# A minibinder for a Fis family transcriptional regulator

The surface covered by the binder ran along the target's N-terminal helix, across a neighbouring strand and onto a helical region near the C-terminus. It mixed charged side chains with aliphatic and aromatic ones. The target was a Fis family transcriptional regulator from Gammaproteobacteria, possibly a single domain of the protein, and the binder was a 73-residue minibinder.

Target sequence: MKKTDKKREKAIVETLTEVCESALKDVDGFSWVTHLVNYNAFPQSLTIICVFETQLRLAQARALNKDAYLRDIICHRMDDIGVKIKDANRSILFDTEEDCVMENRGQWQQRFSVKYGH

Starting binder sequence: SEELEKILRDIARSALNLFDDDDDDDDDDEELEEMMFRVFLYYFGRYKRHVSIEGIEEVFELFKETYYELKNQ

Modelled complex:
């Protein structure tokens, strides 16, 4: 991992940790956030996954426009650290623990590989 | 458990990559531990439904042991 990649990873982790802390307060059903990245294809490979507890809780959040809210704050915070997200609808995605349980037996590493190509 | 040990080693390797050559020599131990805890929670998020709140502190202590074990190799 190059030194610039390590600095980028640290900044992304710190930023998304703060987003997660805010979302846990402001968005019902929100559970956690993570990122997937290949630094050999950065920034287009960066994918941010916001995980909700259930399909129902995600649908309720979408009805309140909390998906747009999360995309907006993530884009602004990534821009603050020099990470330009060109297409938020492609780069910032939503998933659920419920779907991971049903489709991947709760194994997120498998789900990242088969669903997100990571 | 064996699965938990694998998880903690993976997270510790990720944390080592973050703190490797760009360590600020001015960081004190409390600042490093706070940063380690936030990084641990971030990467552990995908596993935390398997651990109670009471267990999370114990798992973090195991993470720190694993981190320093890998760092000293």
């Amino acid at each position: 991992m190059k030194k610039t990649d390590k600095k980028r990873e640290k900044a992304i982790v710190e930023t998304l940790t703060e987003v997660c802390e805010s979302a846990l307060k402001d968005v019902d059903g929100f559970s956690w956030v993570t990122h997937l990245v290949n630094y050999n294809a950065f920034p287009q490979s960066l994918t941010i996954i916001c995980v909700f507890e259930t399909q129902l809780r995600l649908a309720q959040a979408r009805a309140l426009n909390k998906d747009a809210y999360l995309r907006d704050i993530i884009c602004h915070r990534m821009d603050d650290i020099g990470v330009k997200i060109k297409d938020a609808n492609r780069s910032i995605l939503f998933d659920t623990e419920e779907d991971c349980v049903m489709e991947n037996r709760g194994q997120w590493q498998q789900r990242f590989s088969v669903k997100y190509g990571h | 458990s064996e699965e938990l040990e694998k998880i903690l080693r993976d997270i510790a390797r990720s944390a080592l990559n973050l703190f490797d050559d760009d360590d600020d020599d001015d960081d004190d131990d409390e600042e490093l531990e706070e940063m380690m805890f936030r990084v641990f929670l971030y990467y552990f998020g995908r596993y935390k439904r398997h651990v109670s709140i009471e267990g999370i502190e114990e798992v973090f202590e195991l993470f720190k042991e694993t981190y320093y074990e890998l760092k000293n190799q």

Every structure and binding effect described here was computed, so however plausible, none is a measurement.

In the starting model, the binder's first helix placed N17 against target M1 and L18 against target E9 and K10, and the following loop paired D20 with target K6. The second helix presented R38, Y42 and Y43 to the target's helix and strand. Beyond it, binder loop residues R46, Y47 and R49 reached toward the C-terminal region. Each round made one mutation in the incumbent, the best design up to that point.

## Round 1: M35->Q

The predicted interaction between the target and the M35->Q variant suffered badly. M35, in the binder's second helix, had only grazed target K10 and E14, and with glutamine the complex could not be placed reliably. Such light contact did not explain the loss, although a polar amide may have been a poor substitute for a hydrophobic side chain supporting the helix. M35 was kept.

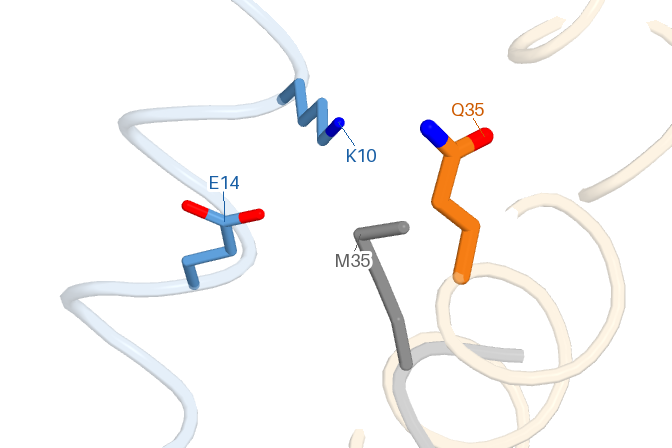
M35->Q beside target K10 and E14, with the old side chain in gray, the new one in orange and target residues in blue. The close-ups each come from a single predicted structure, whose polar contacts are dashed; only those that persist from model to model count as bonds in the text.

## Round 2: I53->V

The I53->V variant was predicted to bind the target better. Neither isoleucine nor valine at this binder loop position made lasting contact with the target. Elsewhere, binder L18 gained contact with target V13, and binder R49 with target E97. The benefit was presumably indirect, perhaps because removing a methyl group let the binder settle differently. V53 was carried forward.

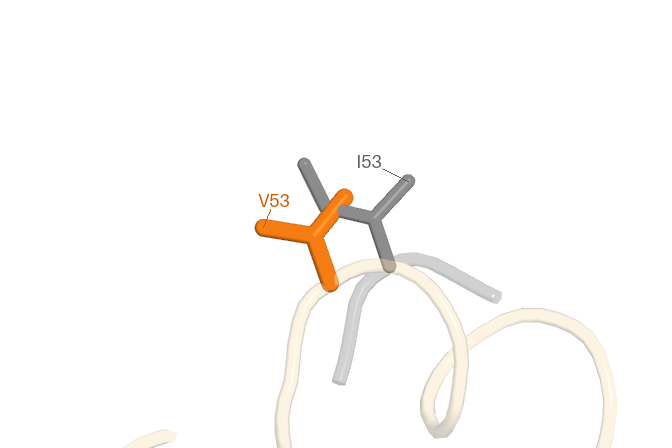
I53->V, with no target residue near enough to be drawn.

## Round 3: H50->I

For the H50->I variant, binding was expected to be stronger than the incumbent's. Histidine in this binder loop had brushed target G106, while isoleucine brushed G106 and Q107. These marginal contacts offered little explanation, though a β-branched side chain may have steadied the loop. The new incumbent carried H50->I/I53->V.

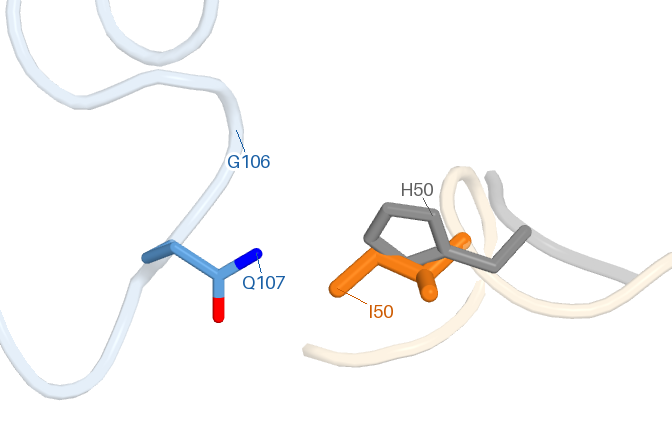
H50->I near target G106 and Q107.

## Round 4: Y42->N

Next came Y42->N, which sharply worsened predicted binding. Y42, in the binder's second helix, had lain against target V13, L16, T34 and H35, hydrogen bonding to both the backbone and side chain of H35. The asparagine variant had no dependable docked arrangement. Asparagine can form hydrogen bonds, but it probably lacked the reach and nonpolar surface to bridge the target's helix and strand. The incumbent stood.

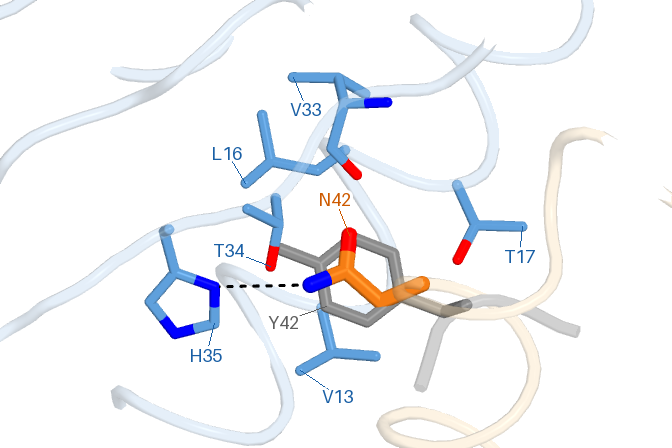
Y42->N among target V13, L16, T17, V33, T34 and H35.

## Round 5: Y42->R

Y42->R was marked as a far worse binder in prediction. Arginine touched target L16 and T17 and still hydrogen bonded to H35, but it lost V13, T34 and the bond to the H35 backbone.

The binder also shifted. Its E31 and M35 engaged target K10 and its R38 met target E14, while L18 left target K10 and V13 and R38 lost its salt bridge to target E21. Length and hydrogen bonding apparently could not replace a flat ring in this partly hydrophobic site. Y42 was retained.

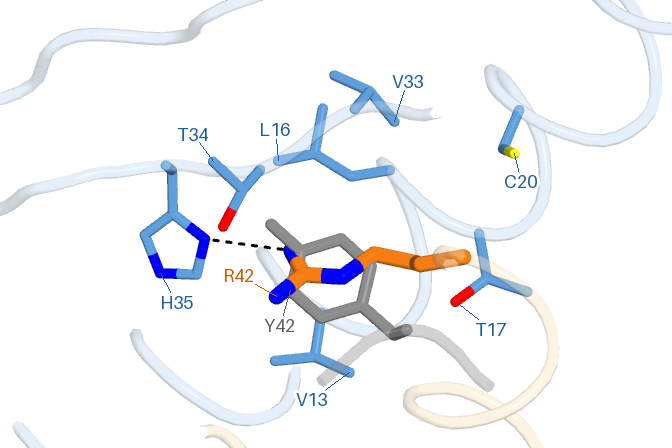
Y42->R with target V13, L16, T17, C20, V33, T34 and H35.

## Round 6: R46->N

Against this target, the R46->N variant was modelled as a much poorer binder than the incumbent. R46, just past the binder's second helix, had rested on target W32, W108 and F112 and hydrogen bonded to T34. Asparagine kept only W32 and F112. Binder K48 also lost a hydrogen bond to the backbone of target S31, and binder R49 left target E97. A short polar group seemed ill suited to covering this aromatic cluster, and the mutation was dropped.

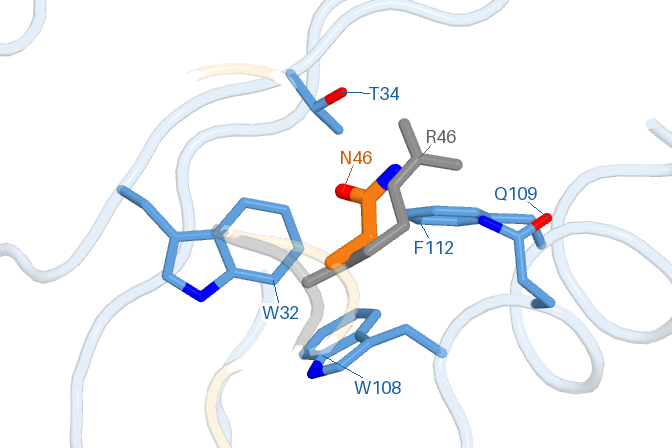
R46->N with target W32, T34, W108, Q109 and F112.

## Round 7: R46->V

With R46->V, the computed interaction with the target deteriorated severely. Arginine's contacts with the aromatic cluster and T34 gave way to a complex with no trustworthy placement. Hydrophobicity alone was evidently insufficient, and valine's branching may have suited neither the space nor the backbone conformation at the helix end. The incumbent was unchanged.

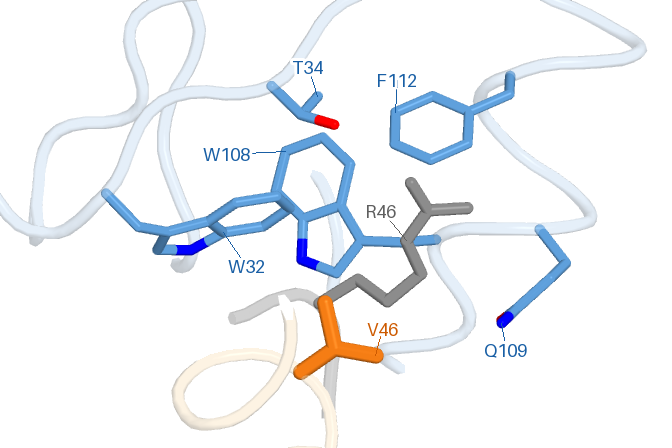
R46->V laid onto the earlier design's pose, with target W32, T34, W108, Q109 and F112.

## Round 8: D22->S

The D22->S variant was predicted to bind the target less well. Neither residue, in the binder's acidic loop, held a persistent target contact. Farther away, binder K48 exchanged its hydrogen bond to the target S31 backbone for contact with W32. Removing a negative charge may have weakened attraction to the target's lysine-rich N-terminus, but no direct contact showed this. D22 stayed.

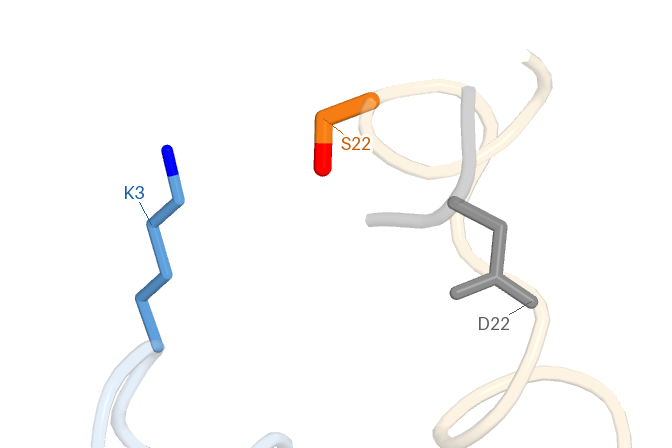
D22->S near target K3, with the old binder laid onto the new pose.

## Round 9: Y43->F

For Y43->F, expected binding was on par with the incumbent's. Tyrosine in the binder's second helix had hydrogen bonded to target E9. Phenylalanine, lacking the hydroxyl, leaned on target V13 instead, and binder R38 gained a salt bridge to target E18. The gains may have offset the lost bond, suggesting that the hydroxyl was dispensable. With no clear advantage to the change, Y43 remained.

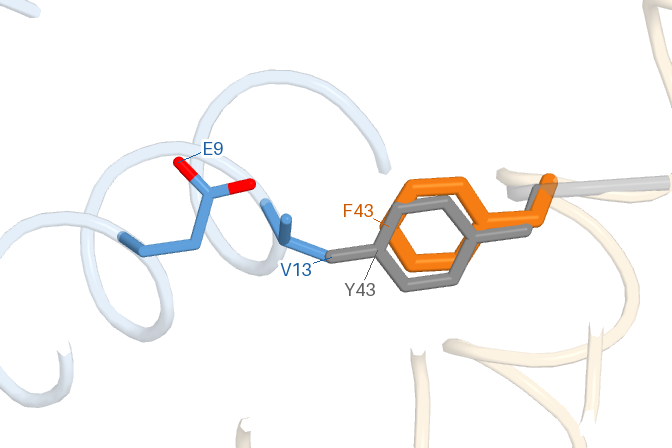
Y43->F beside target E9 and V13.

## Round 10: V39->T

The V39->T mutation greatly reduced predicted binding. V39, in the binder's second helix, had made only glancing contact with target V13, yet the threonine variant yielded no convincing complex. The two side chains are similar in shape, so the likely cost was a hydroxyl in a nonpolar setting, either near V13 or within the binder. V39 was kept.

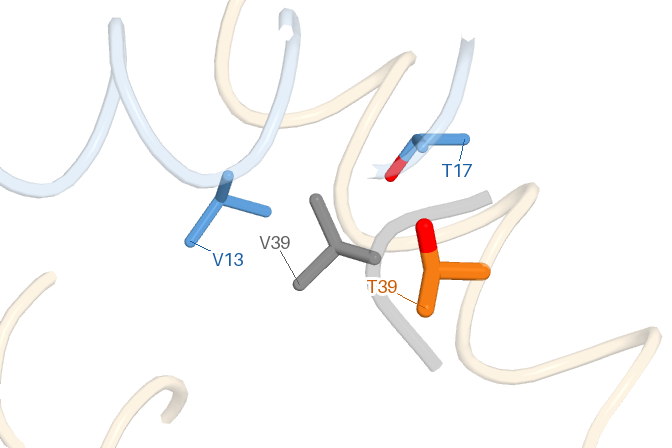
V39->T laid onto the earlier design's pose, with target V13 and T17.

## Round 11: R38->N

R38->N was noted as a much worse predicted binder. From the binder's second helix, arginine had lain along target T17 and formed a salt bridge with E21. Asparagine scarcely reached T17 and had no charge to pair with E21.

Elsewhere, binder R46 gained a hydrogen bond to the target H35 backbone, R49 a salt bridge to target E97, and I50 firmer contact with target Q107. However, the binder's L18, R46 and K48 lost their respective contacts with target V13, W108 and S31. The gains apparently could not replace a long cationic side chain, and R38 stayed.

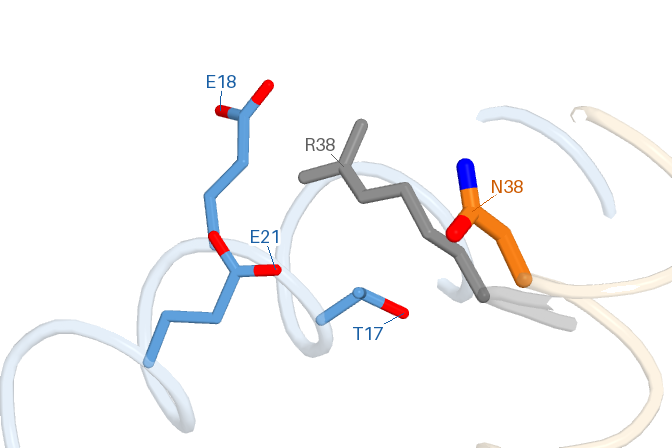
R38->N with target T17, E18 and E21.

## Round 12: I50->L

Toward the target, the I50->L variant was computed to be a far weaker binder than the incumbent. Isoleucine's faint contacts with target G106 and Q107 disappeared, as did the bond between binder K48 and the target S31 backbone. Because the residues are isomers, the result pointed to shape rather than hydrophobicity, with β-branching perhaps helping to position the loop. I50 was retained.

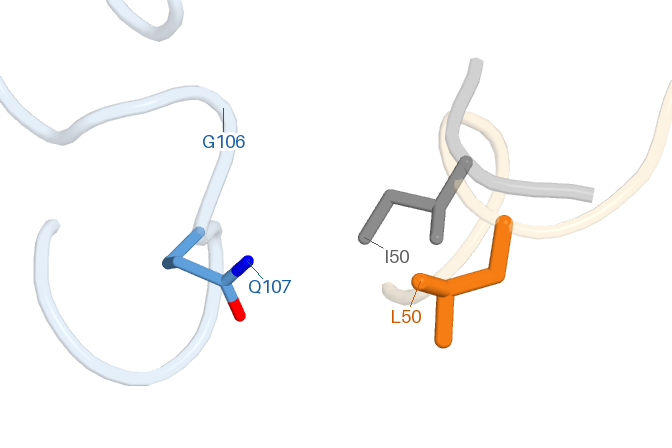
I50->L near target G106 and Q107.

## Round 13: Y42->V

The modelled interaction between the target and the Y42->V variant suffered heavily. Valine touched only target T17, abandoning tyrosine's packing and its hydrogen bonds to H35, and the binder docked differently. A small nonpolar side chain probably could not span the distance to the target strand. The mutation was discarded.

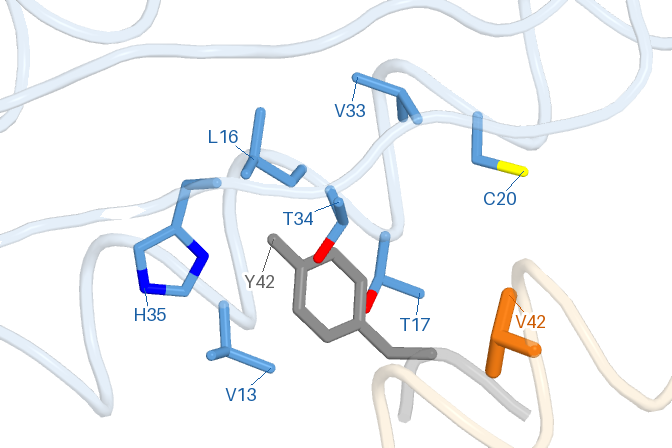
Y42->V with target V13, L16, T17, C20, V33, T34 and H35.

## Round 14: D21->Y

The D21->Y variant was predicted to bind the target far worse. Aspartate in the binder's acidic loop had contacted target K3, and tyrosine contacted both K3 and K6. Binder K48 again lost its bond to the target S31 backbone. Extra contact was thus no guarantee of benefit, and a carboxylate probably complemented these lysines better than a bulky neutral ring. D21 stayed.

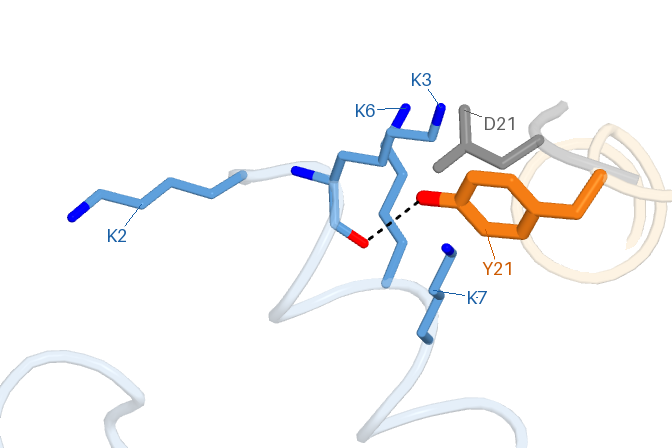
D21->Y near target K2, K3, K6 and K7.

## Round 15: R38->Y

For R38->Y, binding was expected to be weaker than the incumbent's. Tyrosine preserved the packing against target T17 but not the salt bridge to E21, and binder L18 lost target V13. The setback was smaller than with asparagine, consistent with T17 coverage and charge pairing each contributing. R38 was kept.

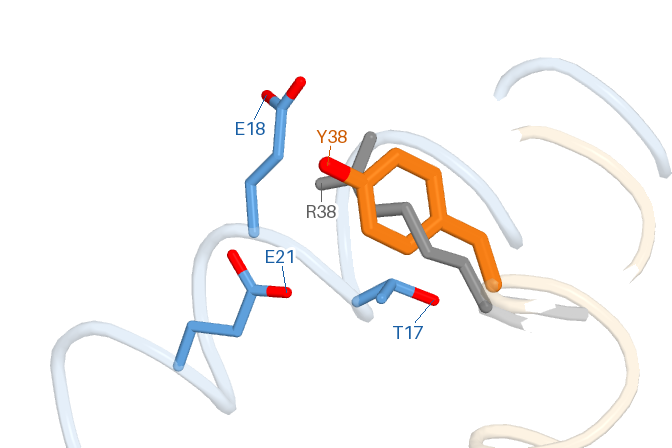
R38->Y with target T17, E18 and E21.

## Round 16: R46->P

Next came R46->P, which improved predicted binding. Proline maintained contact with target W32, W108 and F112 while giving up the hydrogen bond to T34. The backbone of binder G45 gained a hydrogen bond to target W32, and binder Y43 gained contact with target V13.

Proline rings often sit well against aromatic faces, and the restricted backbone may have fixed the turn out of the helix. Together with the asparagine and valine results, this suggested that fitting the whole aromatic cluster mattered more than charge or the T34 bond. The incumbent became R46->P/H50->I/I53->V.

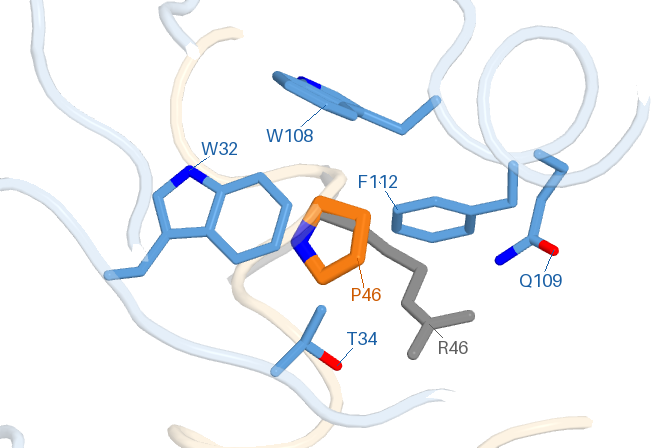
R46->P with target W32, T34, W108, Q109 and F112.

## Round 17: Y42->I

Y42->I was marked as a far poorer binder in prediction. In this incumbent, tyrosine also touched target V33. Isoleucine contacted target L16, T17, V33 and T34 in a different binding arrangement, but lost V13 and all interaction with H35. As with the other replacements, it seemed unable to combine broad packing with a well-placed polar tip. Y42 remained.

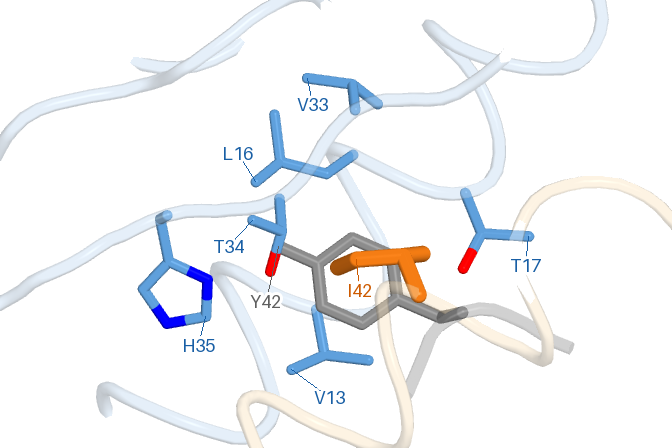
Y42->I among target V13, L16, T17, V33, T34 and H35.

## The resulting design

The best design was R46->P/H50->I/I53->V. It was predicted to bind far better than the starting design, with a confidently modelled interface.

Final binder sequence: SEELEKILRDIARSALNLFDDDDDDDDDDEELEEMMFRVFLYYFGPYKRIVSVEGIEEVFELFKETYYELKNQ

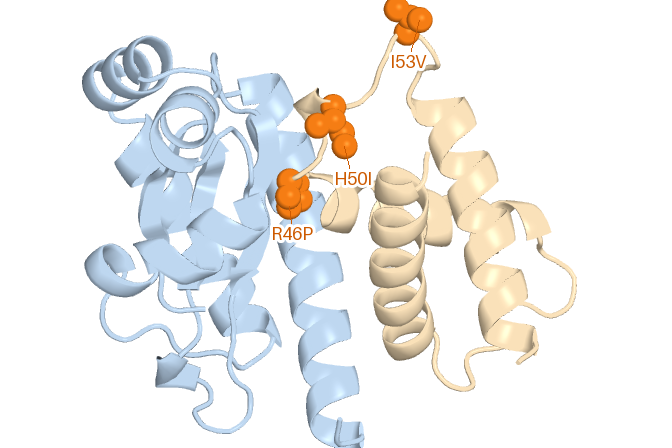
The whole final complex, with the target in pale blue, the binder in pale orange and side chains that differ from the start as orange spheres.

## What this target wants from a binder

The predictions favored tyrosine at binder position 42, spanning target V13, L16 and V33 through H35 and hydrogen bonding to H35. At binder position 38 they favored a long, positive side chain that covered target T17 and paired with E21. The target's W32, W108 and F112 cluster was best served by proline at binder position 46, with the neighbouring G45 backbone bonded to W32.

Around these anchors, binder L18 packed against target E9, K10 and V13, and binder position 43 accepted either tyrosine or phenylalanine. Binder Y47, K48 and R49 met target Q109, the S31 backbone and E97, respectively. The models also preferred an acidic binder loop near the target's N-terminal lysines, with D20 paired to K6, and isoleucine and valine at binder positions 50 and 53, probably for indirect reasons.

The predictions argued against replacing binder Y42 with small, aliphatic or charged residues, removing the charge at positions 21, 22 or 38, and placing asparagine or valine at 46. They also disfavored polar substitutes for M35 and V39 and leucine at 50, showing that even residues with little target contact could be sensitive to modest changes.